User: How does a nanobody grip a site that mixes greasy side chains with long, positively charged ones? The target is a RelE family toxin of a type II toxin-antitoxin system from Shinella sp.

Target sequence: MKKVIYSKHVLKAFNQMPADDVRRIRSKFLQYASDPASMANNVKRLQGLEYYRLRVGDWRAIFREDGLIVDVIKVARRDTIYKGIPE

Starting nanobody: EVQLVESGGGLVQPGGSLRLSCAASGGTLSTSVNGWFRQAPGKEREFVAAIDWIVGVTAYADSVKGRFTISADNSKNTAYLQMNSLKPEDTAVYYCAKYNNRGSLDWGQGTLVTVSS

Backbone model:
Amino acid sequence: MKKVIYSKHVLKAFNQMPADDVRRIRSKFLQYASDPASMANNVKRLQGLEYYRLRVGDWRAIFREDGLIVDVIKVARRDTIYKGIPE
Amino acid sequence: EVQLVESGGGLVQPGGSLRLSCAASGGTLSTSVNGWFRQAPGKEREFVAAIDWIVGVTAYADSVKGRFTISADNSKNTAYLQMNSLKPEDTAVYYCAKYNNRGSLDWGQGTLVTVSS
């Protein structure tokens, strides 16, 4: 079970989102950090790089991970998630 | 150093209920993520439920959703797993786990749950 960390950018985005959607995203990351295999249909690796995408309804979250942490770096609606992503 | 002690396991008939407890000493449960895992004979340990105390969110394995509820009592430094509508396939040793300050899990010794007629 890994630790989930949310960046300042993501925390700001959460403050502008419906509370129920934020709780759903947080719950899905807790499930992923605890049991990655159960989330296989919701998680994809981006472009063979160090980043992954988690889908939750119409929301998408970009994250990276190592053996200890799941580092969530961006959350947005599916049609805007790739705008302004570093690289 | 944190010690975790599970209790509440036993023999129960199908359709029955049990509540497992995980008491912590030497550390506080409410400052981290903790969870329940189980291992049936001849199988790998599998995830059951987890709770992030700081933000108040939970997650469950699909096989237990709607039947199991993770909760806790901060005043007793104890986490609980309420197991309802138990099935023979829920037979396993149930382990409590807590995320520690070194980035890994502390495990309890386990408590056996047997669901059989």

Model: It has to cover nonpolar surface while leaving charged groups water or a partner. At the start, the binder's CDR2 lies along the target helix bearing Arg26, Ser27, Leu30 and Gln31, while CDR3 meets the target's Met1 and Lys3. Numbering is sequential along each chain, with no antibody scheme. All structures and binding effects here are computed, not measured. Each variant is compared with the template, the best design so far.

User: What does D52E/V55W/T58S do?

Model: In CDR2, Asp52 grazes target Leu30, Val55 rests on Arg26, and Thr58 makes a backbone hydrogen bond to Ser27. The variant is a better predicted binder and becomes the template. Glu52 forms a salt bridge with Arg26, Trp55 covers Val22, Arg23 and Arg26, and Ser58 keeps the bond. Elsewhere, binder Phe37 meets target Met1, Tyr60 gains a backbone hydrogen bond to Gln31, and Tyr99 bonds to Met1's backbone. Longer reach and broader packing probably help, though the changes share the credit.

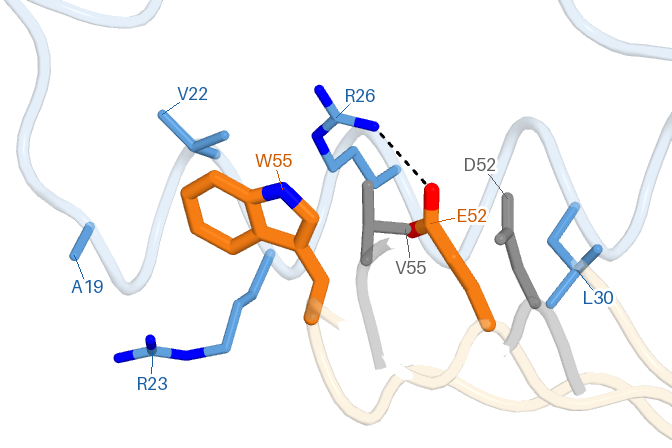
V55W and D52E beside target Val22, Arg23 and Arg26, with old side chains gray, new ones orange and target residues blue. Each close-up shows one of several predicted models, with close polar atoms joined by dashes; the text follows the consensus of the predictions, so the two can differ.

User: And A59I?

Model: Ala59 in CDR2 sits against target Leu30 and Gln31. Predicted affinity is lower, and the complex has no reliable placement. A branched side chain may be too bulky this close to the helix.

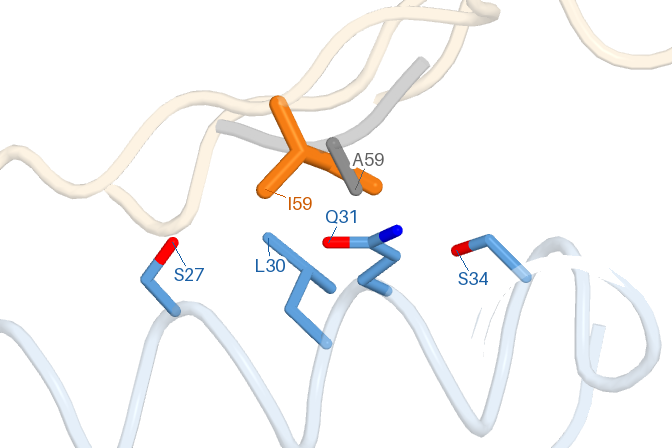
A59I near target Ser27, Leu30 and Gln31.

User: What about reversing a charge with E52R?

Model: Glu52 holds the salt bridge to target Arg26. This variant comes out far behind in the prediction, with its binding geometry uncertain. Arginine facing arginine would replace attraction with repulsion.

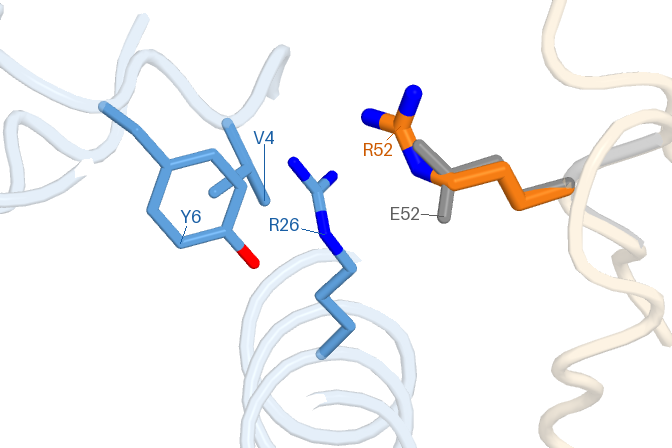
E52R laid onto the template's pose, near target Tyr6 and Arg26.

User: How does Y99R fare?

Model: Tyr99 in CDR3 lies against target Met1 and Lys3 and hydrogen-bonds to the backbone from Met1 through Lys3. The result is a much poorer predicted binder, without a dependable pose. The target's lysine-rich N-terminus probably repels another positive charge.

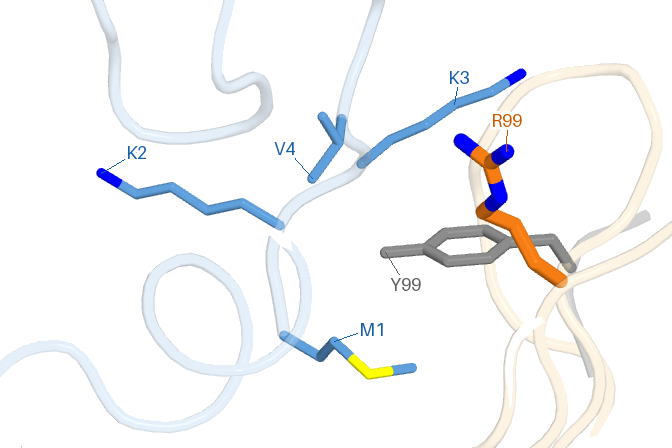
Y99R overlaid on the template's pose, beside target Met1, Lys2 and Lys3.

User: What happens with V57W/A59G?

Model: In CDR2, Val57 touches target Arg23, Arg26 and Ser27, and Ala59 touches Leu30 and Gln31. Predicted affinity is much lower, and no clear arrangement emerges. Tryptophan may crowd the helix, while glycine gives up packing and loosens the backbone; either could be responsible.

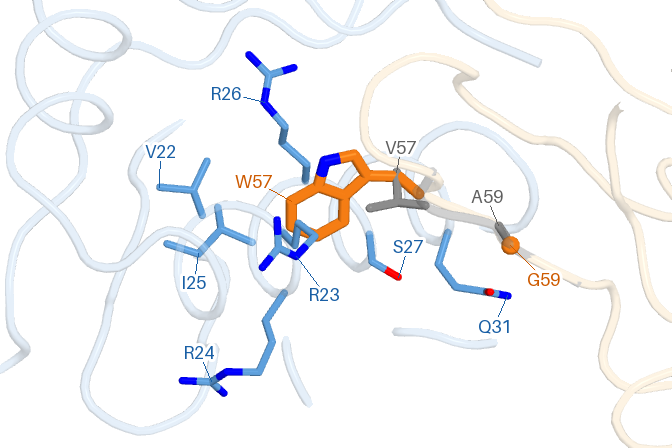
V57W/A59G superimposed on the template's pose, along target Arg23, Arg26, Ser27 and Gln31.

User: And Y99V/S104L in CDR3?

Model: Tyr99 has its packing and hydrogen bonds at the target's N-terminus, while Ser104 has no lasting contact. The pair comes out ahead in the prediction and joins the template. Val99 still touches target Met1 and Lys3, without the hydrogen bonds, and Leu104 reaches Leu68. The new leucine pairing plausibly pays for the lost bonds, but neither change is isolated.

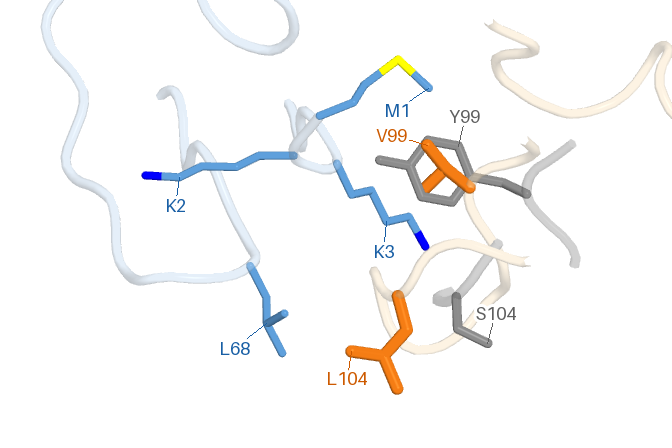
Y99V/S104L with target Met1, Lys3 and Leu68.

User: What of V33Y/A50S?

Model: Val33 in CDR1 contacts target Met1 and Leu30, and Ala50 in CDR2 also meets Leu30. This is a far poorer predicted binder, with no trustworthy pose. Both changes bring hydroxyls to a greasy patch and tyrosine adds bulk, so either might spoil the fit.

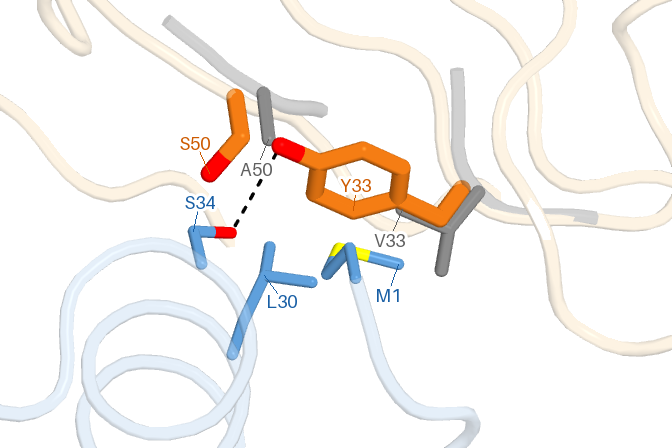
V33Y/A50S near target Met1, Leu30 and Ser34.

User: How about V33L/W55F?

Model: Val33 touches target Met1 and Leu30, and Trp55 spans Val22, Arg23 and Arg26. The variant falls far behind in the prediction and cannot be placed reliably. Both residues remain hydrophobic, which points to shape: leucine may be too long, or phenylalanine too small.

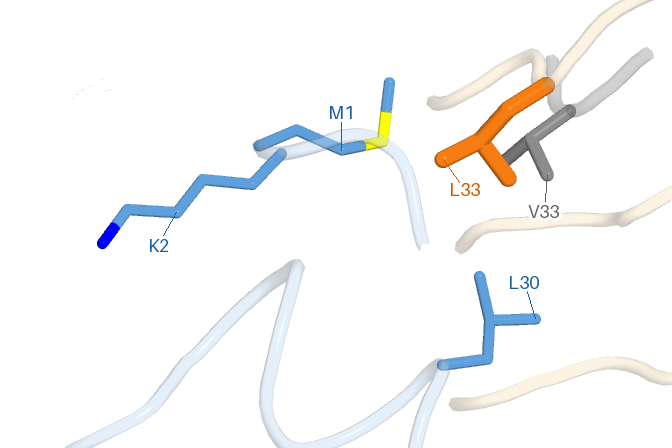
V33L beside target Met1, Lys2 and Leu30.

User: What does I54S do?

Model: Ile54 in CDR2 makes no consistent contact with the target. Predicted affinity is higher, so the template takes Ser54. Serine makes no regular contact either, leaving the gain unexplained by the interface. A small polar residue may simply suit the loop.

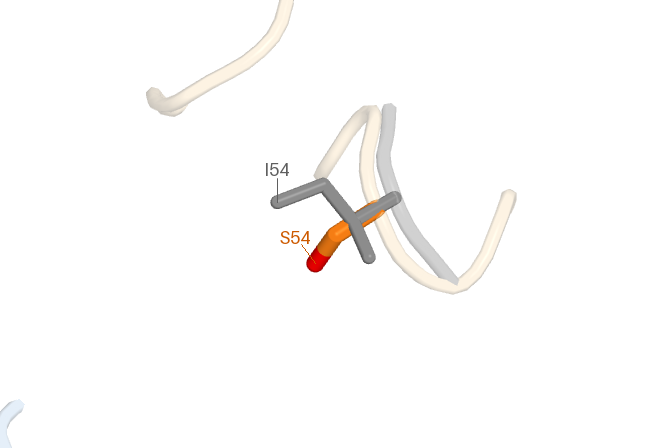
I54S, with no target residue close enough to draw.

User: And W55E, beside those arginines?

Model: Trp55 covers target Val22, Arg23 and Arg26. With glutamate, predicted affinity is far lower. Glu55 touches only Arg26, and the binder also loses Glu52's salt bridge, Val57's contact with Arg23 and Tyr60's bond to Gln31. Opposite charge apparently cannot replace a broad ring, which may also steady neighboring contacts.

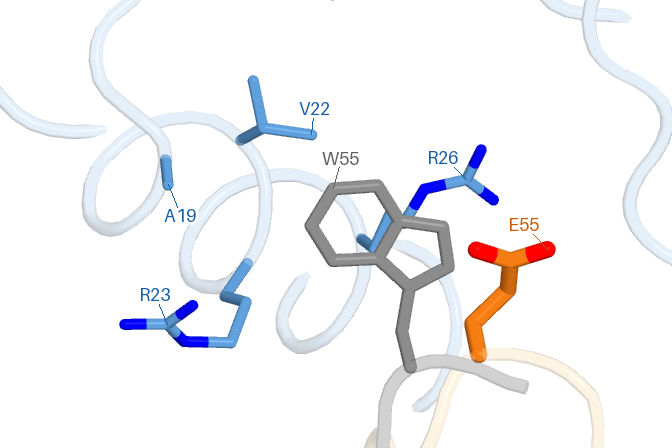
W55E facing target Val22, Arg23 and Arg26.

User: What about W55Y?

Model: This exchanges the same tryptophan over the target helix for another aromatic residue. It is a poorer predicted binder. Tyr55 keeps target Arg26 but misses Val22 and Arg23, suggesting that a single ring covers too little surface.

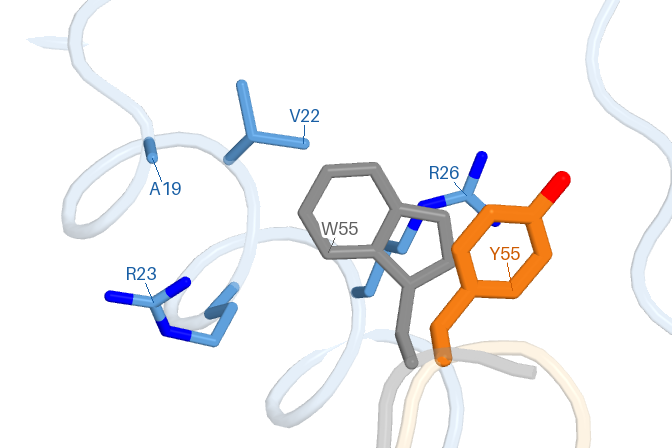
W55Y alongside target Val22, Arg23 and Arg26.

User: How does V99K/G103L turn out?

Model: In CDR3, Val99 rests on target Met1 and Lys3, while Gly103 only brushes Met1, Lys3, Leu68 and Ile69. The variant comes out well behind in the prediction, its pose unresolved. Lysine may be repelled as arginine seemed to be, though Leu103 could also crowd the site.

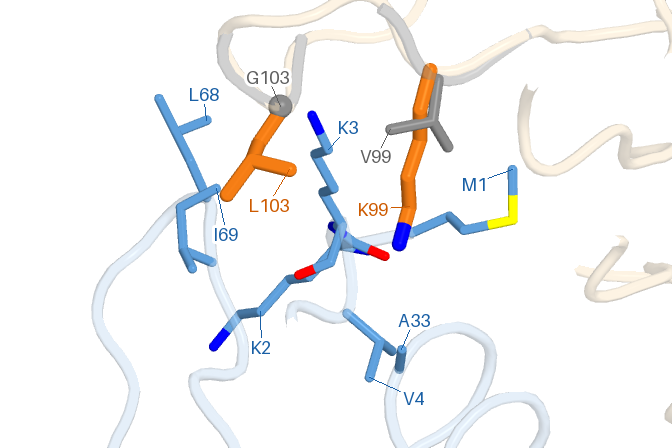
V99K/G103L laid onto the template's pose, near target Met1, Lys3, Leu68 and Ile69.

User: And E52D/W55E?

Model: Glu52 pairs with target Arg26, and Trp55 lies across Val22, Arg23 and Arg26. Predicted affinity drops sharply, and the docking is uncertain. W55E alone is already costly, so aspartate's share is unknown, although its shorter side chain may struggle to reach Arg26.

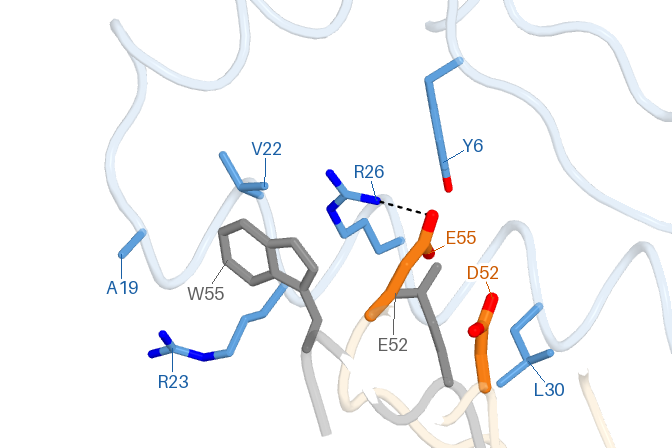
E52D/W55E near target Val22, Arg23, Arg26 and Leu30.

User: What about T31D/N34T in CDR1?

Model: Thr31 has no persistent target contact, and Asn34 just skims target Met1. This is a better predicted binder, and both changes enter the template. Neither new residue regularly touches the target, so contacts do not explain it. Loop shape or long-range attraction to the basic target might contribute.

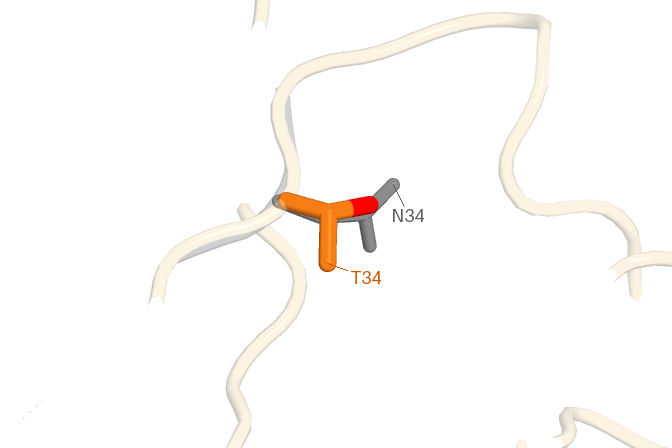
N34T, with no target residue near enough to show.

User: What happens with A59I/G103N?

Model: Ala59 meets target Leu30 and Gln31, and Gly103 lightly touches Met1, Lys3, Leu68 and Ile69. The pair lands far behind in the prediction. Ile59 adds contact with Ser27, and Asn103 sits against Leu68 and Ile69, but backbone hydrogen bonds vanish from binder Ser58, Tyr60 and Asn101 to target Ser27, Gln31 and Lys3, respectively. The extra bulk may wedge the proteins apart, consistent with A59I alone.

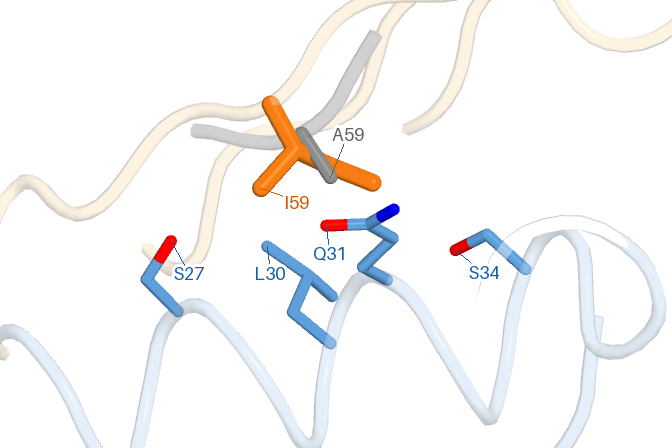
A59I against target Ser27, Leu30 and Gln31.

User: And S58L/N101D/L105I?

Model: Ser58 in CDR2 has a backbone hydrogen bond to target Ser27. In CDR3, Asn101 has one to Lys3, and Leu105 touches Met1. Predicted affinity is lower. All these contacts survive the changes, so they offer no explanation, and no single change can be blamed.

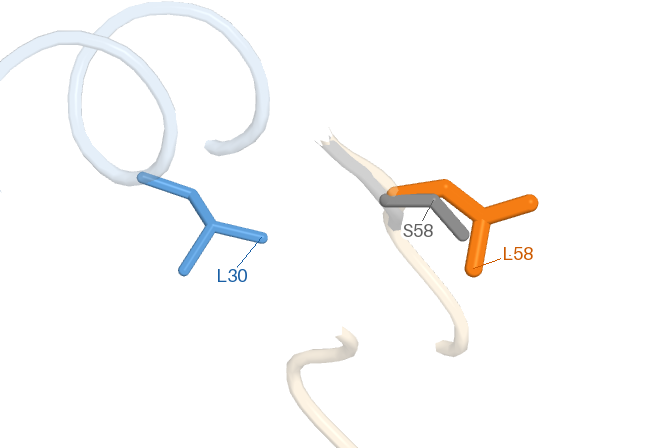
S58L near target Leu30.

User: What does N101D do by itself?

Model: Asn101 makes that backbone bond to target Lys3. The variant is a much poorer predicted binder. Asp101 keeps the bond and gains no salt bridge, leaving the cause unclear. The loss exceeds that of the triple change, so these effects seem not to add simply.

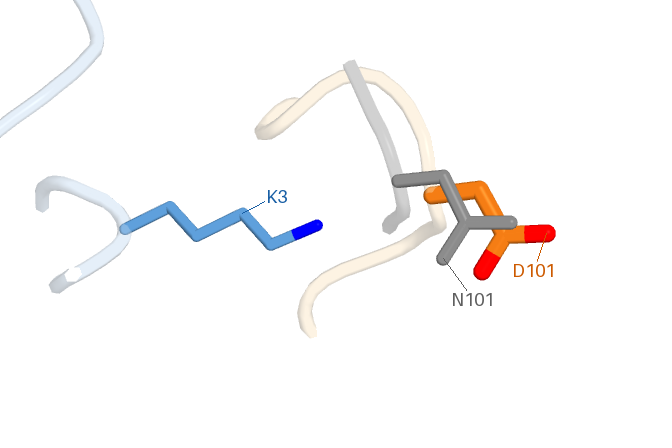
N101D beside target Lys3.

User: How about G35N/I51F?

Model: Gly35 in CDR1 grazes target Met1, and Ile51 in CDR2 grazes Leu30. Predicted affinity is much lower. Asn35 now presses against Met1, binder Phe37 loses its contact there, and Phe51 still hardly reaches Leu30. Asparagine may intrude on Met1's space, or phenylalanine may disturb the nanobody's own packing.

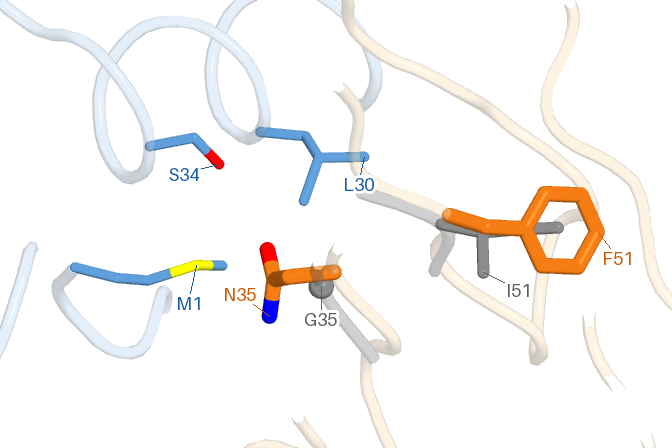
G35N/I51F near target Met1, Leu30 and Ser34.

User: And G103A?

Model: Gly103 has only glancing contact with target Met1, Lys3, Leu68 and Ile69. The variant comes out ahead in the prediction and becomes the template. Ala103 nestles against Lys3, although binder Asn101 loses its backbone bond to that residue. A methyl group probably fills a small gap and may stiffen the loop.

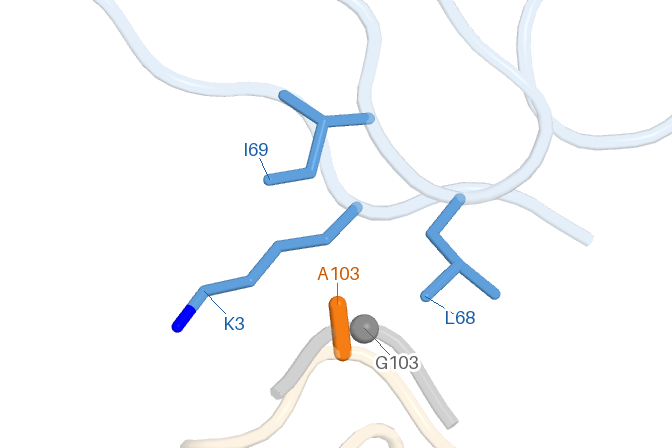
G103A with target Lys3, Leu68 and Ile69.

User: Which design is best overall?

Model: This latest one, T31D/N34T/D52E/I54S/V55W/T58S/Y99V/G103A/S104L. It is a far better predicted binder than the starting nanobody, with a confidently modelled interface.

Final sequence: EVQLVESGGGLVQPGGSLRLSCAASGGTLSDSVTGWFRQAPGKEREFVAAIEWSWGVSAYADSVKGRFTISADNSKNTAYLQMNSLKPEDTAVYYCAKVNNRALLDWGQGTLVTVSS

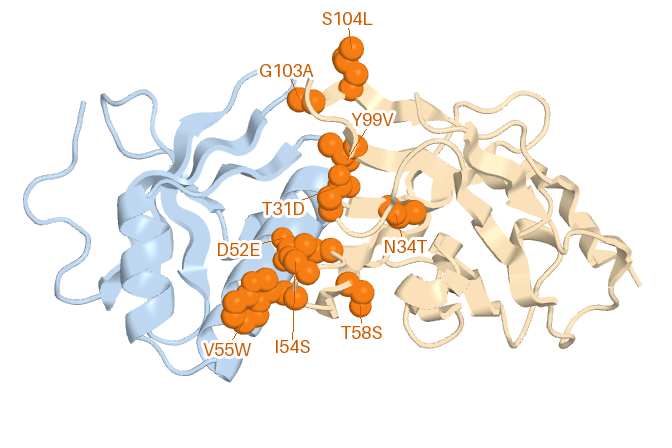
The final complex, with the target pale blue, the binder pale orange and side chains that differ from the start as orange spheres.

User: So what does this target want from a binder?

Model: Along the target helix, the predictions favor binder Glu52 paired with Arg26 and a broad Trp55 over Val22, Arg23 and Arg26. Compact Val57 and Ala59 lie close to that helix, with binder Ser58 and Tyr60 making backbone hydrogen bonds to Ser27 and Gln31.

Around target Met1 and Leu30, they favor the nonpolar set of Val33, Phe37 and Ala50, while framework Phe47 covers target Ser34 and Asp35. In CDR3, they favor small nonpolar Val99 and Ala103 against target Lys3, and Leu104 against Leu68. Away from the contacts, Ser54 and the Asp31/Thr34 pair are preferred for less certain reasons.

The predictions disfavor positive charge at binder positions 52 and 99, glutamate or a smaller ring at 55, isoleucine at 59 and aspartate at 101. Extra bulk at 33, 35 or 57, or anything beyond alanine at 103, also looks risky, though that evidence comes only from combined changes. Although the site is basic, the predictions reward an acidic contact only where it reaches its partner without sacrificing close packing.